# Chemistry of a nanobody interface on a barstar-family domain

## The site and the starting design

The target is a barstar (barnase inhibitor) domain-containing protein from Streptomyces. Its binding site poses a mixed chemical problem. One helix presents the acids E151 and D152 close to the small or greasy residues A147, A155 and L158. A neighbouring strand offers V48, H49 and R50, and a loop adds A45 and P46. A binder must cover apolar surface without stranding the charges beside it.

The binder is a nanobody, numbered sequentially along the chain rather than by an antibody scheme. All structures here are modelled, and whether a change strengthens, weakens or preserves binding is a computed judgement, not a measurement. Whether any of these designs really binds is unknown.

Target sequence: MRNLLNVVITGAASLGPGPRPCPGQREETMTSHREHGEDVGIPLAPGVHRWLPGATEAGAEAALRRAASEGRRATALDLTAVVDKETFLAECARALDLPGWFGGTWDSLYDCLIDLSWWGTPRGYLIVARGWHALERNAPGLTGTPAGIAEDATAHWLSRATPMTVLLG

Starting binder sequence: QVQLQESGGGLVQAGGSLRLSCAASGSISSIKLMTWYRQAPGKQREWVATMSNKGVSAYASSVEGRFTLSRDNAKNTVYLQMNSLKPEDTAVYYCNLYREGVEYWGQGTQVTVSS

Folding the sequences together gives this model.
């Protein structure tokens, strides 16, 4: 079953200039015919989405590189060591380059997610969360609030014509 | 539990138009974002368009200018008006939303554009 090859998932329509993409790397990933069995389509649509069935870490890395080459700011959250609110917020601070005014609270995380001015004015945002489904199973009381924050932040950026995509893996 | 139902697909000649509907029902008081994807045979599912509950829309570059979203908030329904259809638009079209940790998909509606 061929679910990954040649599919170009186009992000939101051009909503403004962003950081320059890294030249060359996207082409290697995208032009590989018959592309890797693990290279499944991961939606770059605005909003919060789960990884598509069959998605792989290699596919997620390819999506991050493609978003960057298209002028989006792309980053990954590694949730595999997260065990509580404090470690979740610490990983967000690392992955999002949160500024010194970040207060270490859910409300402050939301305020940072709707600001992102320290990243300039990219064409959009891609945040890929690794280890989300395991965290949901292992700490079910922990994921509801940040999921809601992500829903609100992605809706904020749509209203400002700068798409934000959060992919939960 | 939320249920999504797409409708309005069919066969149309190139240059023609169709309007798809995605209706959400169930225990949901409002929907922040609703998204259309499509999947052609042998290809991965791709993003088409997204609309917020505040009426803001975003489109994939392949459909911008030809497709238009609209919304009836009272019915929790989003419409996709597809104009100037091309054979490359042939696909199963799915609507999608994410809410409170759960992602919901419709069953899909077939759009076939003949040359």
């Amino acid at each position: 079953m061929r679910n990954l090859l040649n599919v170009v998932i186009t992000g939101a329509a051009s909503l403004g200039p962003g950081p320059r993409p890294c030249p060359g790397q996207r082409e290697e990933t995208m032009t590989s015919h018959r592309e890797h069995g693990e290279d499944v389509g991961i939606p770059l649509a605005p909003g919060v989405h789960r990884w598509l069935p069959g998605a792989t870490e290699a596919g997620a890395e390819a999506a991050l590189r493609r978003a960057a080459s298209e002028g989006r700011r792309a980053t990954a959250l590694d949730l595999t060591a997260v065990v509580d609110k404090e470690t979740f917020l610490a990983e967000c601070a690392r992955a999002l380059d949160l500024p010194g005014w970040f207060g270490g609270t859910w409300d402050s995380l939301y305020d940072c997610l709707i600001d992102l001015s320290w990243w300039g004015t990219p064409r959009g945002y891609l945040i890929v969360a690794r280890g989300w489904h395991a965290l949901e199973r292992n700490a079910p009381g922990l994921t509801g609030t940040p999921a809601g924050i992500a829903e609100d932040a992605t809706a904020h950026w749509l209203s400002r014509a700068t798409p934000m995509t959060v992919l939960l893996g | 539990q939320v249920q999504l139902q797409e409708s309005g697909g069919g066969l149309v000649q190139a240059g023609g138009s169709l309007r798809l509907s995605c209706a959400a029902s169930g225990s949901i008081s409002s929907i922040k974002l609703m998204t259309w994807y499509r999947q052609a045979p042998g290809k991965q599912r791709e993003w088409v368009a997204t609309m917020s509950n505040k009426g803001v829309s975003a489109y994939a570059s392949s459909v911008e200018g030809r497709f238009t979203l609209s919304r009836d908030n009272a019915k929790n329904t989003v419409y996709l008006q597809m104009n100037s259809l091309k054979p490359e638009d042939t696909a199963v079209y799915y609507c999608n939303l994410y809410r409170e940790g759960v992602e919901y998909w419709g069953q899909g509606t077939q759009v076939t554009v003949s040359s």

In the starting model, binder K32 in CDR1 forms a salt bridge with target D152. Framework residues Y37 and W47 lie against the loop around A45 and P46, while V56 and A58 in CDR2 meet L158. In CDR3, Y98 sits among V48, E151 and L168, the backbone of G101 hydrogen-bonds to R50, and E103 reaches H49 and R50. This is the first parent sequence.

## CDR1 and CDR3 around H49 and R50

The first candidate combines T35->R in CDR1 with G101->Q in CDR3. It is predicted to bind more weakly than the parent sequence, which stays unchanged. T35 only grazes the target's A45, P46 and H49, whereas R35 hydrogen-bonds to H49 and to the backbone of P46 and V48. Q101 keeps the backbone bond to R50 and adds a hydrogen bond to T143, with packing on T143, G144 and A147. The contacts therefore grow while the prediction falls, and they do not explain why.

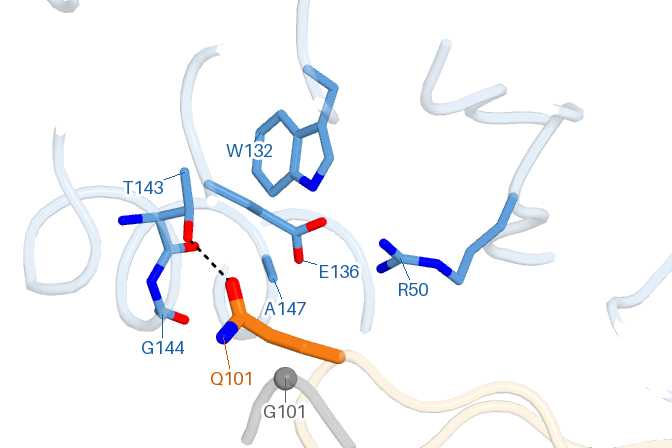
The change G101->Q near target residues R50, T143, G144 and A147, with the old side chain in gray, the new one in orange and the target's residues in blue. Here and below, any dashes link polar atoms that lie close in one sampled model; only those that persist from model to model count as bonds in the text.

The next candidate carries E103->Y alone, late in CDR3. It is predicted to bind much more weakly, so E103 remains. In the parent sequence this side chain hydrogen-bonds to target H49 and to the backbone of R50, and it also packs on H49. With tyrosine, the model does not settle on a reliable placement. A likely reason is size: a bulky aromatic ring replaces a smaller, charged side chain that fits beside H49 and R50.

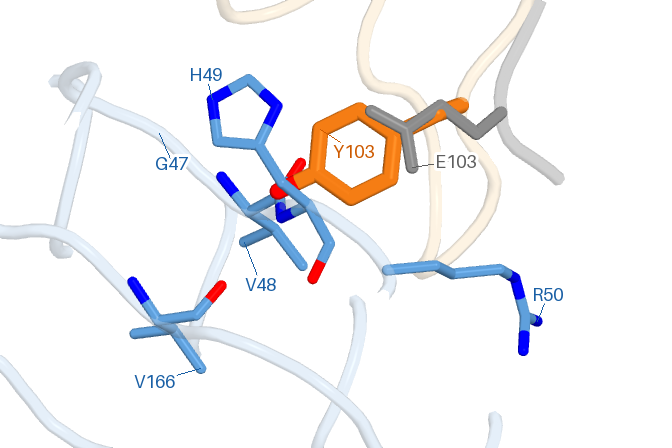
The change E103->Y laid onto the earlier pose, near target residues V48, H49 and R50.

Y98->F, in CDR3, is a change of one hydroxyl group. The candidate is predicted to bind more tightly, and F98 is carried forward into a new parent sequence. Y98 packs on target V48, E151 and L168; F98 keeps all three and adds A147. Losing a polar group probably suits the mostly apolar surroundings, and the old hydroxyl had no recorded hydrogen bond to give up.

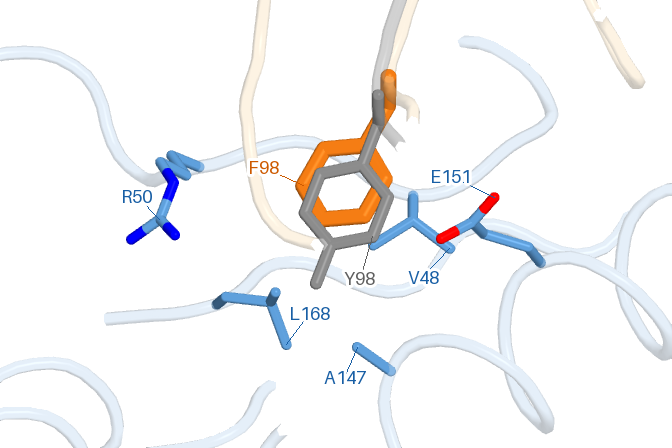
The change Y98->F among target residues V48, A147, E151 and L168.

## CDR2 over L158 and S159

V56->N swaps an apolar CDR2 side chain for a polar one of similar size. This candidate is predicted to bind about as tightly as the parent sequence, and V56 is kept. Both side chains pack on target L158 and S159, one greasy and one polar. That mixed pair may be why either kind of side chain is tolerated.

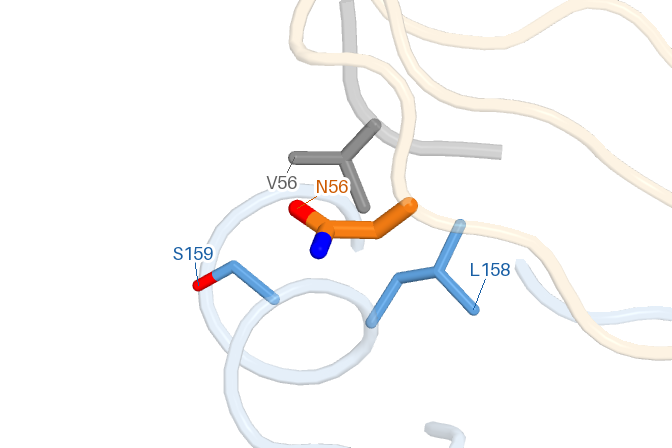
The change V56->N beside target residues L158 and S159.

The following candidate pairs V56->I with S57->K, again in CDR2. Its predicted binding is essentially level with the parent sequence, and neither change is kept. I56 packs on the same L158 and S159 as V56 does. S57 makes only a slight contact with target A13, and K57 finds no lasting partner. With the contacts so little altered, a level result is unsurprising, though small opposing effects could be hidden in the pair.

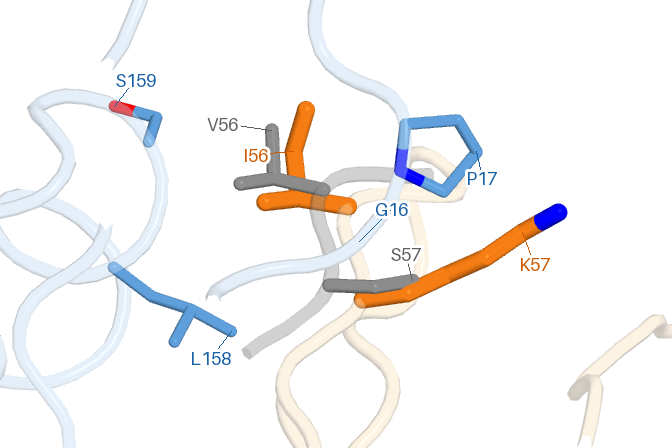
The changes V56->I and S57->K near target residues L158 and S159.

## The target helix facing the three loops

In CDR1, L33->V shortens an apolar side chain and changes nothing else. The candidate is predicted to bind much more weakly, so L33 stays. L33 packs on both T154 and A155 of the target helix, while V33 reaches only A155. The smaller side chain probably leaves part of this surface uncovered, although the size of the drop seems large for one lost contact.

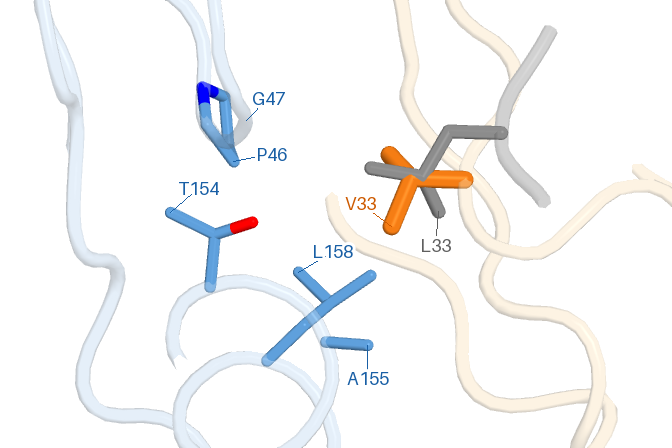
The change L33->V against target residues T154 and A155.

Y59->R in CDR2 and F98->L in CDR3 are tried together. The pair is predicted to bind much more weakly, and the parent sequence retains Y59 and F98. Y59 has no lasting target contact, and R59 gains only a glancing one with T10. L98 still packs on V48 and E151 but loses A147 and L168. The loss of an aromatic ring at 98 is the more visible change at the interface, but the pair does not separate the two effects.

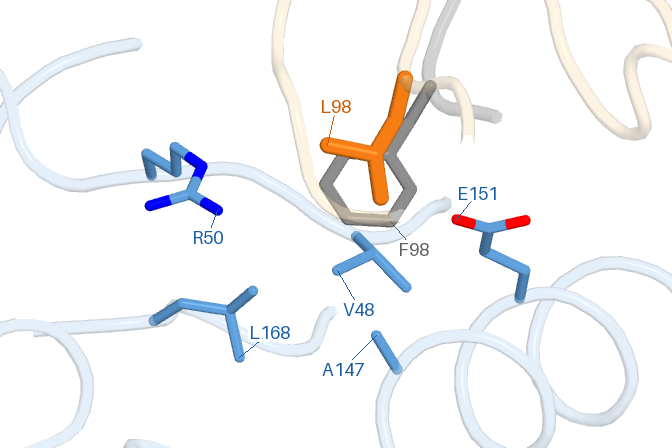
The change F98->L among target residues V48, A147, E151 and L168.

Next come K32->R in CDR1 and S52->N in CDR2. Together they leave predicted binding about the same, and the parent sequence keeps K32 and S52. R32 preserves the salt bridge with target D152 and also packs on E151, D152 and A155. N52 turns a light touch on L158 into packing on A155 and L158, with hydrogen bonds to S159 and the backbone of A155. These added contacts bring no predicted gain. Lysine and arginine share the positive charge that D152 calls for, which may be why the swap is tolerated.

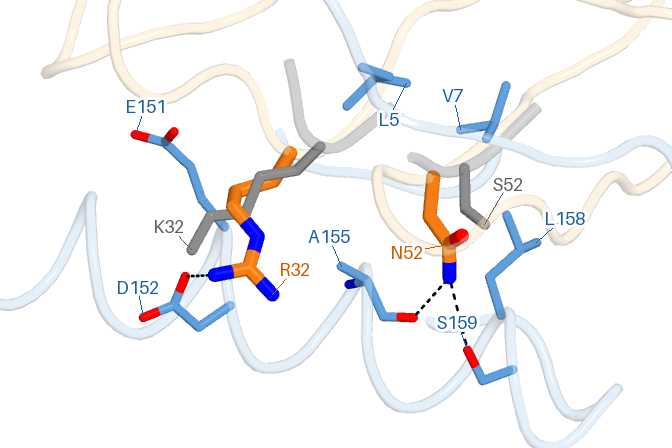
The changes K32->R and S52->N near target residues E151, D152, A155, L158 and S159.

## CDR1 and CDR3 near T143, G144 and A147

Two CDR3 changes, G101->L and E103->Q, form the next candidate. It is predicted to bind more tightly, and both are carried forward. L101 keeps the backbone hydrogen bond to target R50 and adds packing on T143, G144 and A147, where glycine has no side chain to offer. Q103 gives up the hydrogen bond to H49 but packs on H49 and R50 and still bonds to the backbone of R50. The apolar cover from L101 is a plausible source of the gain, but the binder also settles into a different pose, and the two changes are not tested apart.

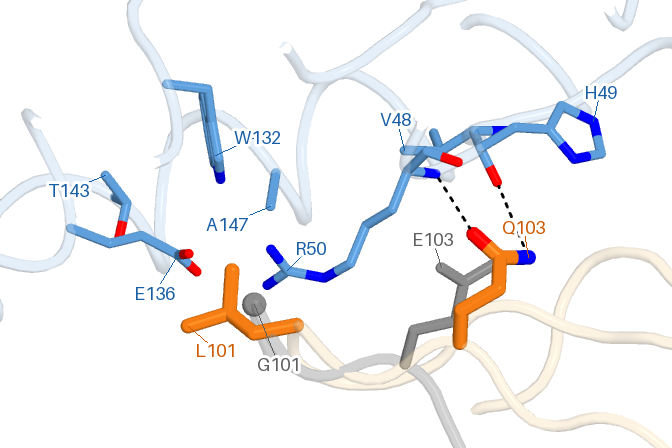
The changes G101->L and E103->Q near target residues H49, R50, T143 and A147.

I31->L and M34->I both exchange one apolar CDR1 side chain for another. The candidate is predicted to bind about equally well, and the parent sequence keeps I31 and M34. None of the four side chains holds a steady contact with the target, before or after. The level outcome fits positions that do little directly at the interface.

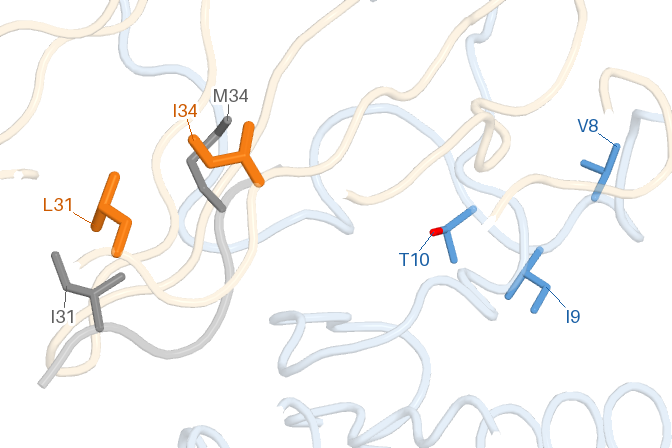
The changes I31->L and M34->I, shown with target residues V8, I9 and T10.

Another candidate joins F98->Y to L101->G, returning two CDR3 positions to their starting residues while Q103 remains. It is predicted to bind more weakly, so F98 and L101 are retained. Y98 loses A147 and gains packing on R50. G101 keeps its backbone bond to R50 but no longer covers T143, G144 and A147. Q103 picks up a hydrogen bond to H49, which evidently does not compensate. Lost apolar cover is the likely cause, shared in unknown proportion between the two positions.

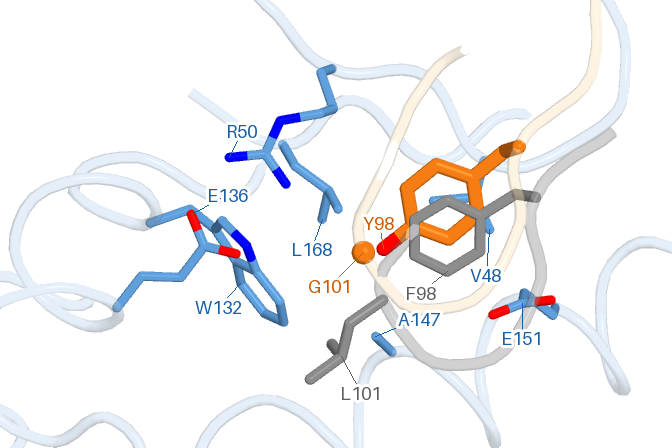
The changes F98->Y and L101->G among target residues V48, R50, A147, E151 and L168.

R99->Y and L101->R move a positive charge along CDR3. This candidate is predicted to bind much more weakly, and both parent residues stay. R99 lightly touches target E151, and Y99 has no steady contact. R101 keeps the backbone bond to R50 and gains a hydrogen bond to the backbone of P140, but it packs only on G144, losing T143 and A147. A charged side chain probably suits this spot less well than leucine does, though the change at 99 may contribute too.

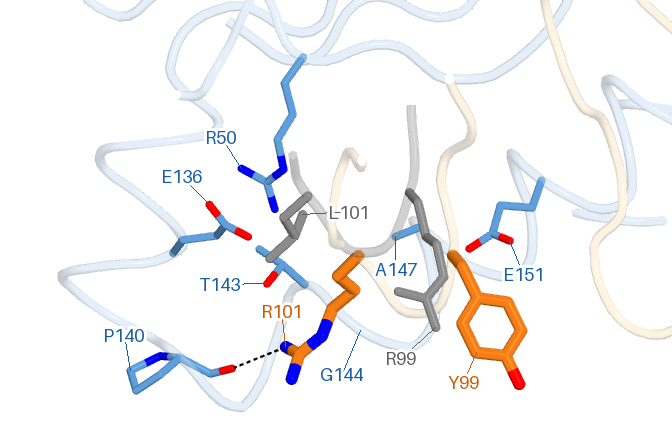
The changes R99->Y and L101->R near target residues R50, P140, G144 and E151.

## CDR2 and CDR1 around P46 and the end of the helix

V56->N returns, now accompanied by A58->L, also in CDR2. The pair is predicted to bind more tightly, and both changes enter the parent sequence. N56 packs on L158 and S159 just as V56 does. A58 barely meets L158, while L58 packs on L158, A161, T162 and P163. Since V56->N alone made no difference in an earlier parent sequence, the larger apolar side chain at 58 is the likelier contributor. The pose differs, however, and A58->L is never tried alone.

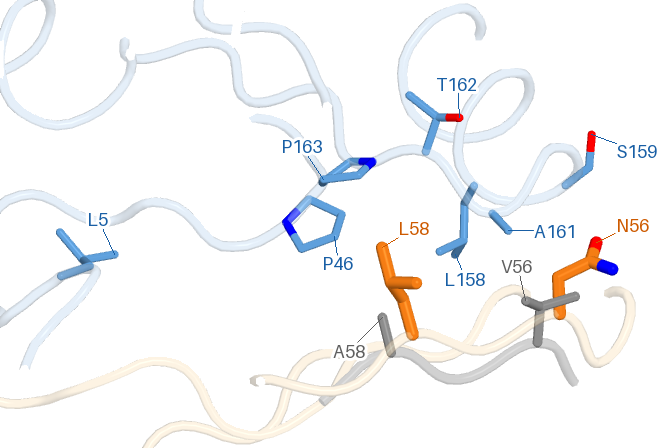
The changes V56->N and A58->L near target residues L158, S159, A161, T162 and P163.

T35->I replaces a small polar CDR1 residue with a larger apolar one. The candidate is predicted to bind much more weakly, and T35 stays. T35 lightly touches A45 and P46; I35 packs on A45 but loses P46. So slight a change in contacts does not account for so large a drop. The whole binder also adopts a different pose, which may matter more.

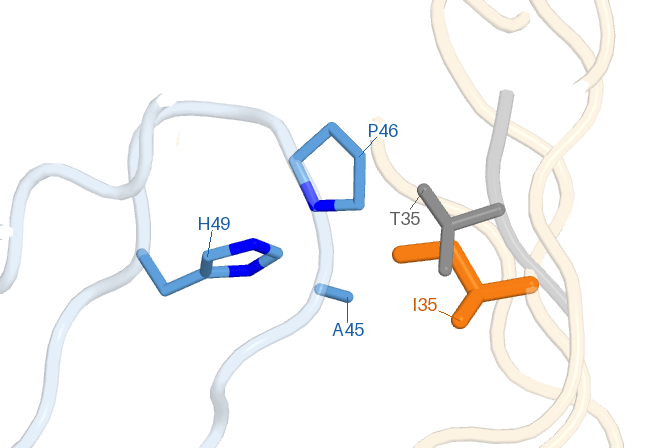
The change T35->I near target residues A45, P46 and H49.

In CDR2, T50->Y puts a large aromatic ring where a small side chain packs on target P46. It is predicted to bind much more weakly, and the parent sequence keeps T50. The model gives no trustworthy position for Y50, so its new contacts cannot be read. Excess bulk against P46 is a reasonable inference.

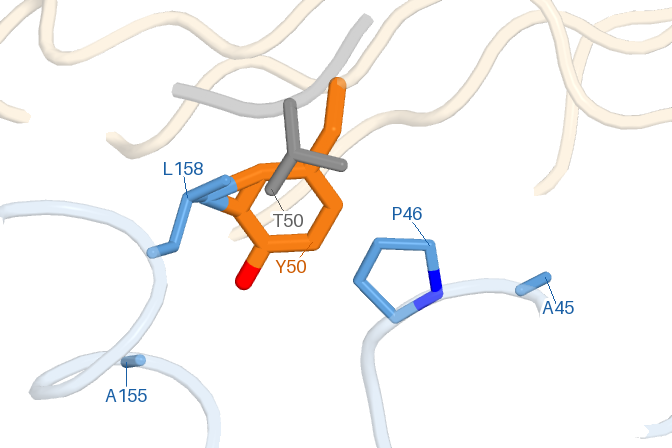
The change T50->Y near target residues A45, P46, A155 and L158.

T35->K and F98->L are combined in a further candidate. It is predicted to bind much more weakly, and neither is adopted. The parent sequence has T35 lightly touching A45 and P46, and F98 packing on V48, A147, E151 and L168. Neither new side chain is placed reliably, so the model shows no replacement for those contacts. Leucine's lack of an aromatic ring may again matter at 98, but the pair cannot apportion the loss.

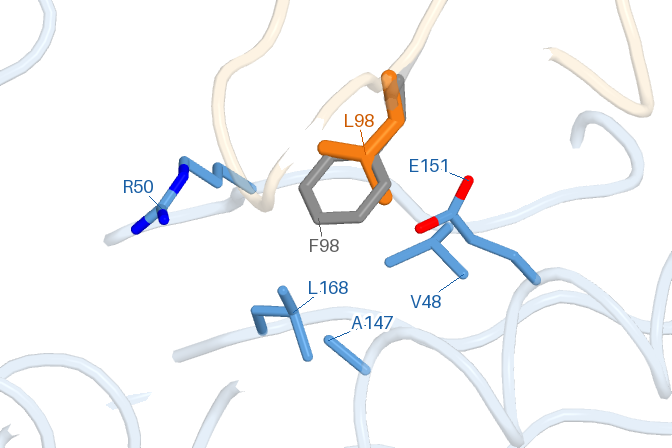
The change F98->L laid onto the earlier pose, among target residues V48, A147, E151 and L168.

## The resulting interface

The best design is the parent sequence that carries Y98->F, G101->L, E103->Q, V56->N and A58->L. It is predicted to bind much more tightly than the starting design, and its modelled interface is confident.

Final binder sequence: QVQLQESGGGLVQAGGSLRLSCAASGSISSIKLMTWYRQAPGKQREWVATMSNKGNSLYASSVEGRFTLSRDNAKNTVYLQMNSLKPEDTAVYYCNLFRELVQYWGQGTQVTVSS

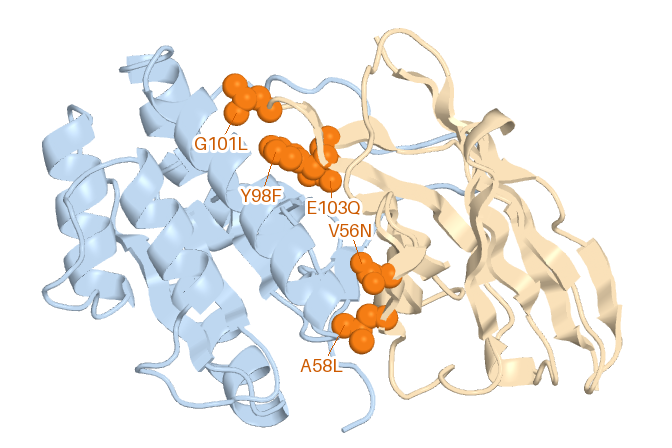
The whole final complex, with the target in pale blue, the binder in pale orange and the side chains that differ from the start as orange spheres.

## What this target wants from a binder

The predictions favor apolar side chains where the target is apolar. Position 98 does best with phenylalanine, set among V48, A147, E151 and L168; tyrosine looks second best, and leucine appears only in pairs that fare badly. L33 covers T154 and A155, and even valine seems too short. Leucine is favored at 101 against T143 and G144, and at 58 over L158, A161, T162 and P163, though both gains came with a partner change.

Polar and charged groups have narrower roles. A positive charge at 32 answers D152, and lysine and arginine look interchangeable there. In the final model R99 pairs with E151, so keeping it is prudent, although it was never tested alone. Glutamine at 103 bonds to the backbone of R50, while tyrosine there is strongly disfavored.

Near A45 and P46, the predictions favor restraint: threonine at 50 rather than tyrosine, and threonine at 35, where arginine, lysine and isoleucine all appear in weaker candidates. Position 56 is permissive. Above all, more contacts do not guarantee tighter predicted binding; what the new side chain is, and what it sits against, seems to matter as much.